# A nanobody against a Vulcanisaeta phosphoribosyltransferase, variant by variant

Our target is a phosphoribosyltransferase from Vulcanisaeta: MADYHRYKWEDIERGVLKLVQDVVKSGYQPDVLIGISKGGVVIASLMSDMLGVPADLMQLSHWGFGKAKDDVVIKYGPSIDVKNLSVLLIDDVSDTGMTLNTAKEILIRLGAKEVKTAVLDYKAMSSKYVPDYYAYKWINWVYIIYPWESFETFKNVGINDARVIFTKHELIKMQELMRP

Our starting binder is a nanobody of 125 residues: EVQLVESGGGVVQPGRSLRLSCAASGFTLSKYSMHWVRQAPGKGLEWIGNIVTEEYKNYNPSLKSLVTISRDDSTNTLYLQMNSLRAEDTAIYYCARGIPGVEGFPDGIDDIQSWGKGTLVTVSS

Folding the sequences together gives this model.
Amino acid sequence: MADYHRYKWEDIERGVLKLVQDVVKSGYQPDVLIGISKGGVVIASLMSDMLGVPADLMQLSHWGFGKAKDDVVIKYGPSIDVKNLSVLLIDDVSDTGMTLNTAKEILIRLGAKEVKTAVLDYKAMSSKYVPDYYAYKWINWVYIIYPWESFETFKNVGINDARVIFTKHELIKMQELMRP
Amino acid sequence: EVQLVESGGGVVQPGRSLRLSCAASGFTLSKYSMHWVRQAPGKGLEWIGNIVTEEYKNYNPSLKSLVTISRDDSTNTLYLQMNSLRAEDTAIYYCARGIPGVEGFPDGIDDIQSWGKGTLVTVSS
């Protein structure tokens, strides 16, 4: 089993508060927050409440020729016209940094005046892009499990790893949800 | 198996310095937040501090001027340097493994996953 960190909702709230405080301290005043679906939308919604700034979303997808994984395109959004707006672009984690960097470039091409980036978790050992704001900086690679990913994690890690990550009660409930 | 073995405790005179060691096995010490915690006779647990990297350490404010946490990654060993010891520093000192190494996360005693058995330090004239 690789090293992992499983978030509680309380930890998410603390991390979001740190992001808000750092944005305010820096003097950056975004006109709109844009969360990258899915986790970025959760974080952007929480930040929107604390900053008093409207939140929108965008969804990206990989579009490649089999082996190419660097082709990232907009699938949906944003719905707001970002022309001449200051944007705070938000995701949950920066693992390689490609998603954030590509989404930032797209928003600039759409006419955004300024785009700064924020994540809850910055994986410094693997991310080639340094977010403008991050709550937590991880010094070694770690498998991060957010509260909004528990079911997806259960489906993807296999039963042996799931028994390490989840309680017995959680495993029973997740297995019940997967019954036809 | 995760194991943490403290050493270097004993009887020491007031005003002296003492360095405690903690040998870690079963994991790579530098991948985790590592803590020192103490328990004086008849008292609760008192967090001393933690180390994530040599550049990212946190200390209990009441002990900050008296202690330094360091580590040697080549020997997988954690250290606690204590200076100007007083009778009130008499305690069992524990080495402890926290969550995976992360800067900014406020981990403490409640996040400790593995404990050493402790080493007794007695400050006595």
């Amino acid at each position: 089993m690789a090293d992992y960190h499983r978030y509680k909702w309380e930890d998410i709230e603390r991390g979001v508060l740190k992001l808000v405080q750092d944005v305010v301290k820096s003097g950056y005043q975004p006109d709109v927050l844009i969360g990258i679906s899915k986790g970025g939308v959760v974080i952007a919604s929480l930040m929107s409440d604390m900053l008093g700034v409207p939140a929108d979303l965008m969804q990206l997808s990989h579009w490649g020729f089999g082996k190419a994984k660097d082709d990232v395109v907009i699938k949906y959004g944003p719905s707001i016209d970002v022309k001449n707006l200051s944007v705070l672009l938000i995701d949950d984690v920066s693992d390689t940094g490609m998603t954030l960097n590509t989404a930032k470039e797209i928003l600039i091409r759409l006419g955004a005046k300024e785009v700064k980036t924020a994540v809850l978790d910055y994986k410094a050992m693997s991310s080639k892009y340094v977010p403008d704001y991050y709550a937590y900086k991880w010094i070694n690679w770690v498998y991060i499990i957010y509260p909004w990913e528990s079911f997806e994690t259960f489906k993807n890690v296999g039963i042996n790893d799931a028994r390490v990550i989840f309680t017995k009660h959680e495993l029973i409930k997740m297995q019940e949800l997967m019954r036809p | 198996e995760v194991q943490l073995v403290e050493s270097g405790g004993g009887v020491v005179q007031p005003g002296r310095s003492l360095r405690l060691s903690c040998a870690a096995s079963g994991f790579t010490l530098s991948k985790y937040s590592m803590h020192w915690v103490r328990q004086a006779p008849g008292k609760g647990l008192e967090w001393i501090g933690n180390i994530v990297t040599e550049e990212y350490k946190n200390y209990n404010p009441s002990l900050k001027s008296l202690v330094t946490i360091s580590r040697d990654d080549s020997t997988n060993t954690l250290y606690l340097q204590m200076n100007s010891l007083r009778a009130e520093d008499t305690a069992i000192y524990y080495c402890a493994r926290g969550i995976p190494g992360v800067e900014g996360f406020p981990d403490g005693i409640d996040d400790i996953q593995s404990w050493g058995k402790g080493t007794l330090v007695t400050v006595s004239s």

Let's get to know the site. The target offers a strand, Y136 to W138, that runs into a loop, I139 to V142. Nearby lie its D3 and H5, and a helix carrying D11, R14 and K18. The nanobody lays CDR3 along that strand, while CDR2 meets target I139 and CDR1 meets target D3. Numbering is sequential along each chain and follows no antibody scheme.

All the structures and binding outcomes here are computed, and none has been measured. We compare each variant with the best design so far, which I call the parent.

## Along the strand and loop

We begin with T to L at position 53, in CDR2, where the threonine rests against target I139. If we apply this edit, binding is predicted to go down. The variant has no reliable pose, so contacts can't tell us why. Perhaps the longer leucine lacks room.

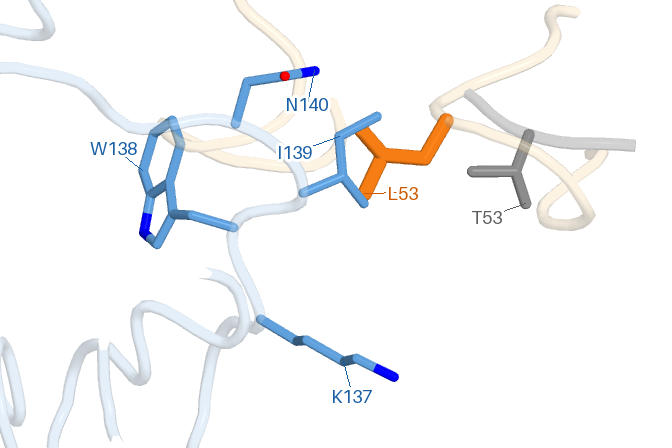
T to L at position 53, overlaid on the parent's pose, with the old side chain gray, the new one orange, and target K137, W138, I139 and N140 blue. Here and below, any dashes link polar atoms that lie close in one sampled model; the text goes by what most predictions agree on, which may be fewer bonds.

Next come two CDR3 edits, P to G at position 100 and V to G at position 102. The proline touches target V142, and the valine lies against target Y136 and W138. Under this pair, predicted affinity moves downward, and the binder's placement becomes uncertain. Glycine removes nonpolar surface and loosens the backbone. Either effect could hurt, and we can't separate the two edits.

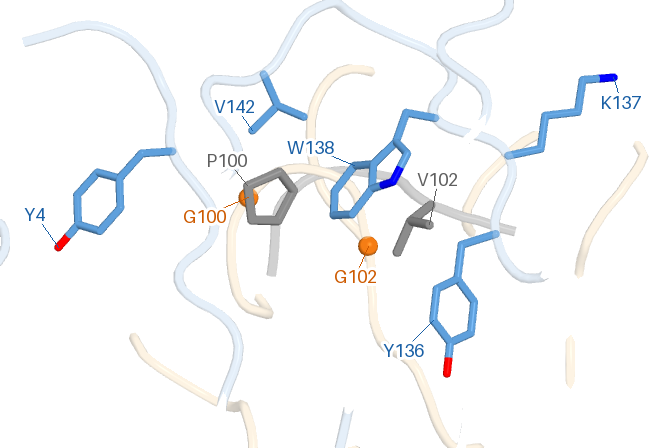
P to G at position 100 and V to G at position 102, overlaid on the parent's pose, with target Y4, Y136, K137, W138 and V142.

Now take S to M at position 30 with E to D at position 103. The serine only grazes target N140. The glutamate makes a backbone-to-backbone hydrogen bond with target K137 and leans on K137 and I139. The prediction for this pair is unfavorable, with no dependable pose. The shorter aspartate may cover those neighbors less well, though the methionine could also be responsible.

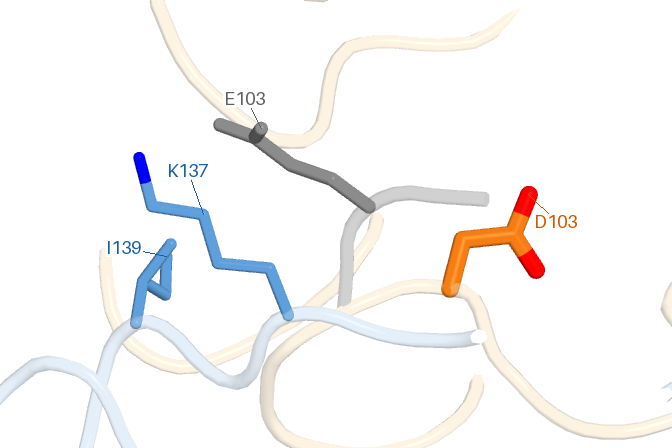
E to D at position 103, overlaid on the parent's pose, with target K137 and I139.

## Facing the helix

Still working from the starting design, we try D to Y at position 111, in CDR3. The aspartate has no consistent contact with the target. The predicted interface is better than the parent's, so Y111 is carried forward.

The tyrosine hydrogen-bonds to target D11 and R14 and rests against D11. Its hydroxyl can both donate and accept a hydrogen bond, which suits an acid beside a base. The gain plausibly comes from its longer reach, and perhaps from removing a negative charge near D11.

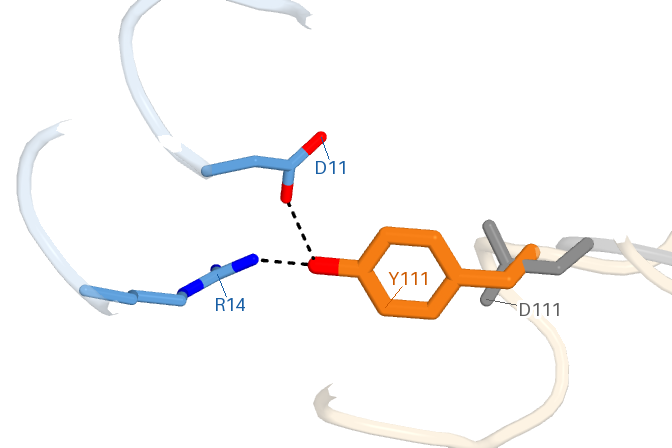
D to Y at position 111, with target D11 and R14.

## Around target I139 and Y136

Back in CDR2, consider V to M at position 52. In the current parent, this valine sits against target I139. If we make the edit, binding is expected to drop sharply. No trustworthy pose emerges, but a long, flexible side chain may fit poorly where a compact one sat.

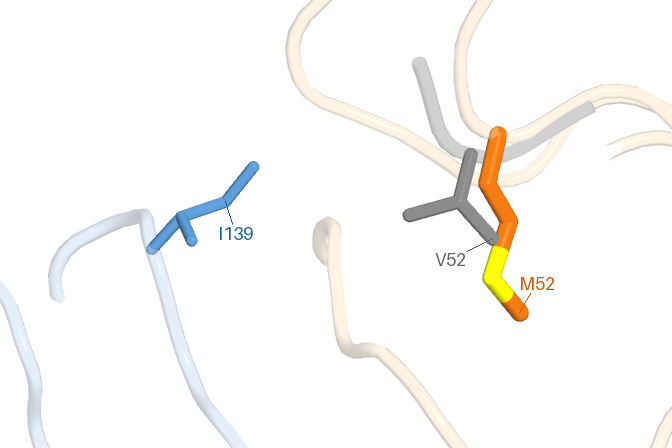
V to M at position 52, with target I139.

What about V to W at position 52, replacing that same contact with target I139? Under this edit, computed affinity moves far downward, again without a settled pose. Methionine and tryptophan are both hydrophobic and both larger than valine, so I infer that size or shape is the constraint. We keep V52.

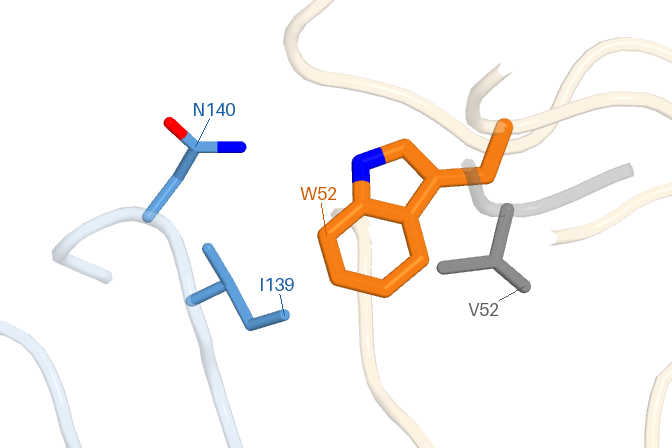
V to W at position 52, with target I139 and N140.

The next variant is E to T at position 103, on its own. Recall that the glutamate pairs its backbone with target K137 and touches K137 and I139. The edit is predicted to be strongly unfavorable, and the pose is unresolved. Threonine could in principle make the same backbone bond. Like aspartate, though, it is shorter than glutamate, which suggests that reach matters, perhaps along with a negative charge near the lysine.

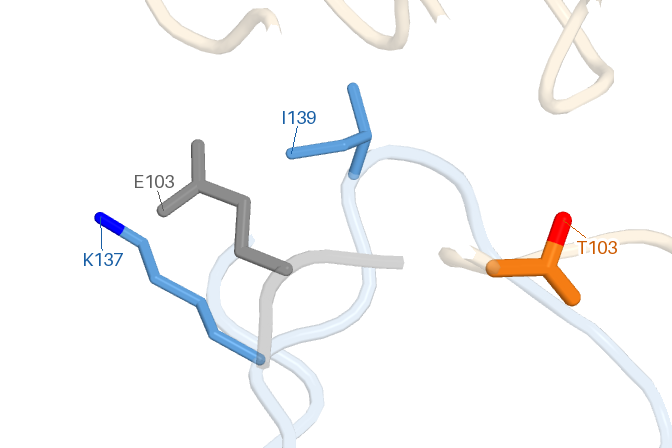
E to T at position 103, overlaid on the parent's pose, with target K137 and I139.

Further along CDR3, we combine G to F at position 104 with P to G at position 106. The glycine brushes target A135 and Y136, and the proline rests on target R14 and Y136. The modelled interface is far worse than the parent's. We have no reliable contacts to inspect. The phenyl ring may crowd the strand, losing proline may slacken the loop, or both.

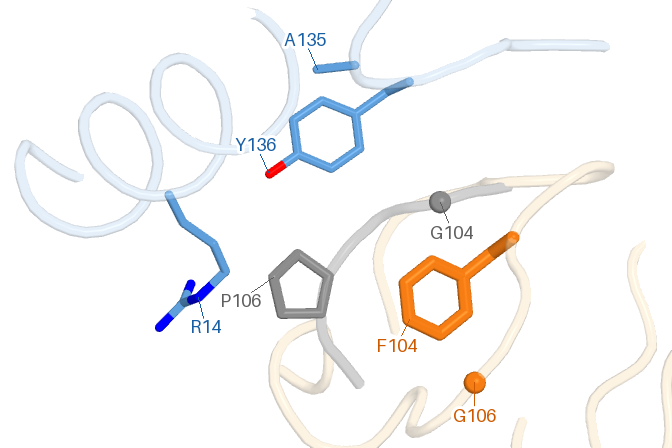
G to F at position 104 and P to G at position 106, with target R14, A135 and Y136.

Now consider G to A at position 101. This glycine's backbone hydrogen-bonds to the backbone of target I139. If we apply the edit, predicted binding goes up, and A101 joins the parent.

The alanine keeps the hydrogen bond and adds packing against I139. Elsewhere, binder P100 gains contact with target W138, while binder V52 loses its contact with I139. The methyl group probably fills a small space, and it may also steady the loop.

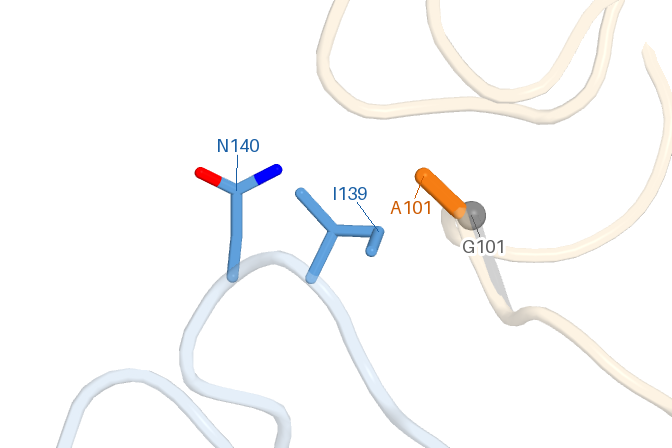
G to A at position 101, with target I139 and N140.

Next door, we try V to F at position 102, where the valine lies against target Y136 and W138. Under this edit, modelled affinity falls steeply, and the binder can't be placed with confidence. Aromatic neighbors don't guarantee room for another ring. Together with the earlier variant that had glycine here, this suggests a space suited to valine's size.

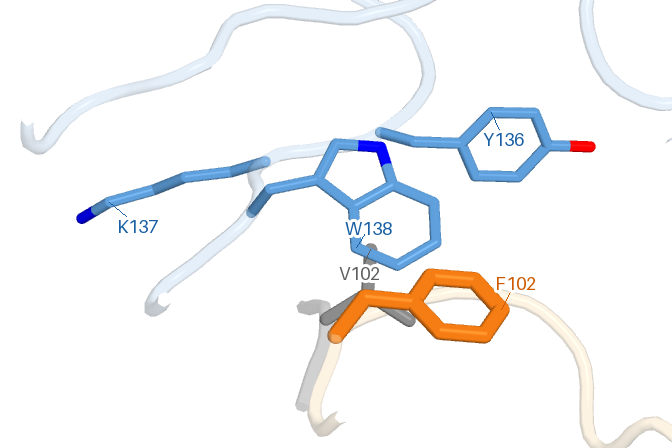
V to F at position 102, with target Y136, K137 and W138.

## Across the site, from target D3 to the helix

Here we pair P to Y at position 100 with Y to E at position 111. The proline touches target W138 and V142, and the old tyrosine hydrogen-bonds to target D11 and R14. The computed effect is unfavorable.

The new Y100 hydrogen-bonds to target D3 and touches D3 and V142, but not W138, while E111 finds no steady partner. Binder Y32 also loses its bond to D3, and binder I99 and P106 lose contact with target H5 and Y136, respectively. These losses seem to outweigh the new bond, though we can't apportion them between the edits.

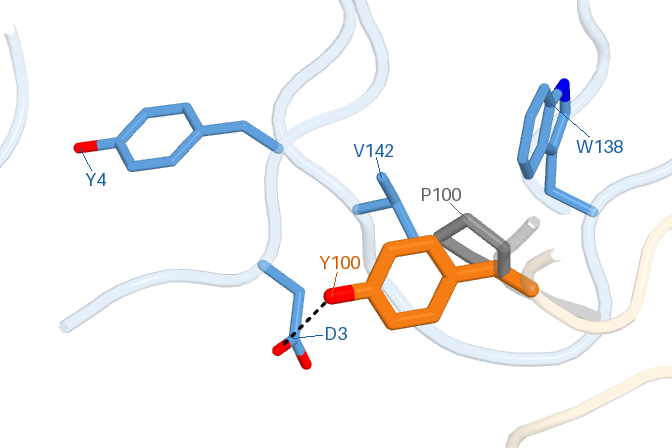
P to Y at position 100, with target D3, Y4, W138 and V142.

Then comes A to Y at position 101. The alanine holds target I139 through both its backbone bond and its packing. The predicted interface is much worse than the parent's, with no credible pose. Given that alanine outranks glycine, the likeliest reading is that a methyl fits here and a ring doesn't.

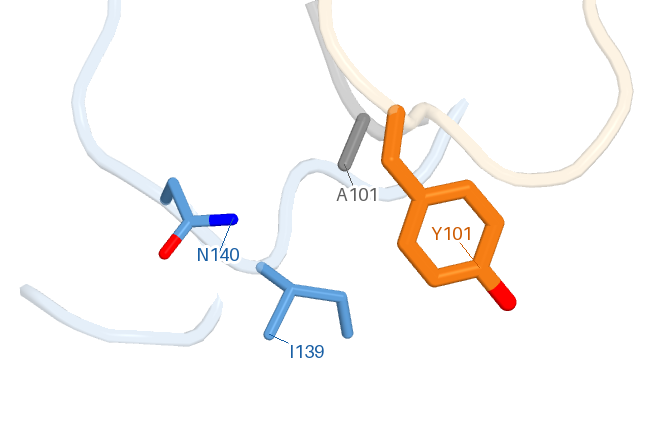
A to Y at position 101, with target I139 and N140.

Now we combine K to R at position 31, in CDR1, with D to E at position 110, in CDR3. The lysine forms a salt bridge with target D3, and the aspartate has no lasting target contact. If both edits are applied, binding is predicted to rise, and we carry both forward.

R31 keeps the bridge and also rests on target N140. E110 forms a salt bridge with target R14, and binder Y32 gains packing against D3. Each edit preserves charge while extending reach, which may explain the gain, but neither is tested alone.

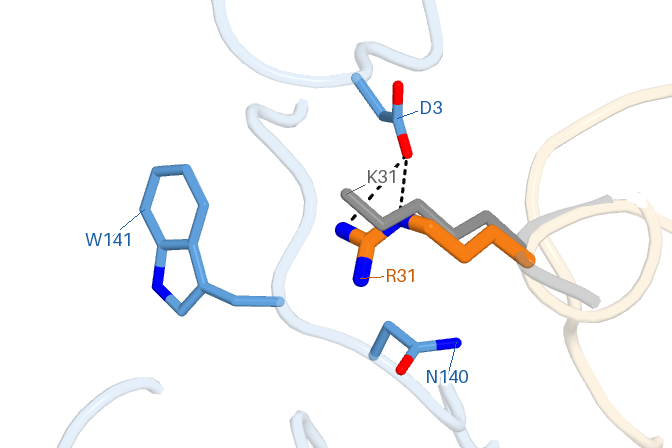
K to R at position 31, with target D3, N140 and W141.

Take G to S at position 104, where the glycine lightly touches target K18, A135 and Y136. Under this edit, expected affinity moves a long way down. No clear pose shows us why. Since the variant with phenylalanine here also fares badly, I suspect that there is no room for a side chain, or that the loop needs backbone angles that favor glycine.

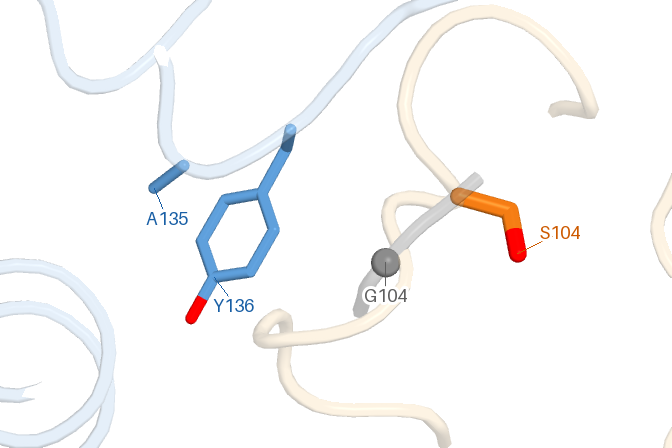
G to S at position 104, overlaid on the parent's pose, with target A135 and Y136.

Consider P to V at position 106 with Y to E at position 111. The proline sits on target Y136, and the tyrosine bonds to target D11 and R14. This pair is predicted to be unfavorable.

V106 makes no steady contact, and E111 only skims target K8. Binder R31 gains a hydrogen bond to target N140, and binder P100 now touches target D3, apparently without making up the difference. Both variants with E111 lose the tyrosine's bonds to the helix, a plausible shared cause, although each also replaces a proline.

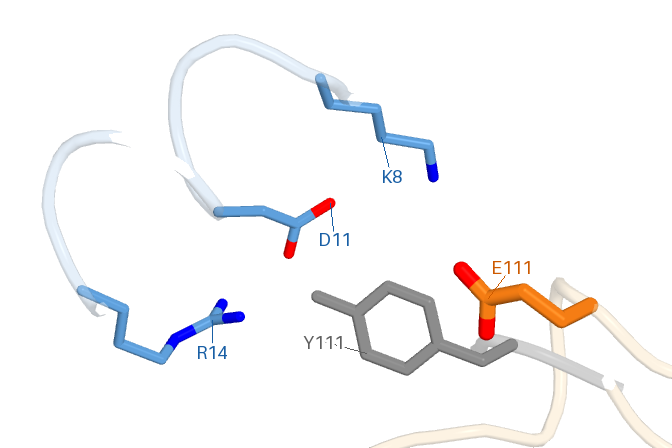
Y to E at position 111, with target K8, D11 and R14.

## The whole interface

The best design overall carries R31, A101, E110 and Y111: EVQLVESGGGVVQPGRSLRLSCAASGFTLSRYSMHWVRQAPGKGLEWIGNIVTEEYKNYNPSLKSLVTISRDDSTNTLYLQMNSLRAEDTAIYYCARGIPAVEGFPDGIEYIQSWGKGTLVTVSS

Its predicted binding is far better than that of the starting design, and the modelled interface is moderately confident.

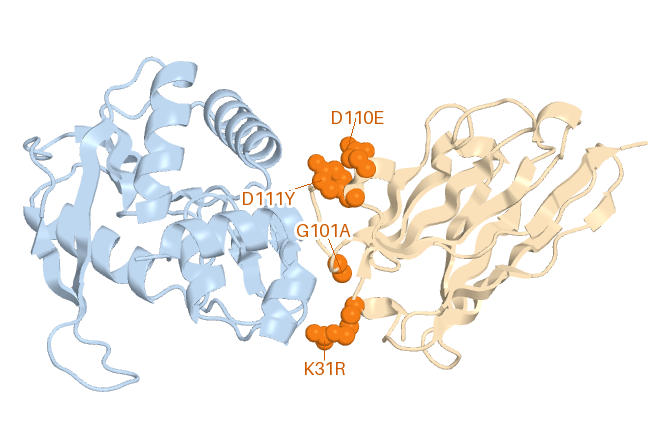
The whole final complex, with the target pale blue, the binder pale orange, and the side chains that differ from the start as orange spheres.

So what does this target want? At the center, the predictions favor a CDR3 that pairs its backbone with target I139 and K137, through binder positions 101 and 103. They favor a small alanine at 101, a compact valine at 102, a long glutamate at 103 and glycine at 104. Binder I99 and F105 add packing around target H5 but are never varied. The prolines at 100 and 106 look worth keeping, though that evidence comes only from paired edits.

At the edges, the predictions favor long side chains with polar tips. Tyrosine at 111 reaches target D11 and R14. Arginine at 31 and glutamate at 110, supported as a pair, meet the opposite charges of target D3 and R14.

The predictions argue against extra bulk at binder positions 52 and 53, rings at 101 or 102, a shorter side chain at 103, and even one as small as serine at 104. They also disfavor both combinations that trade the tyrosine at 111 for an acid.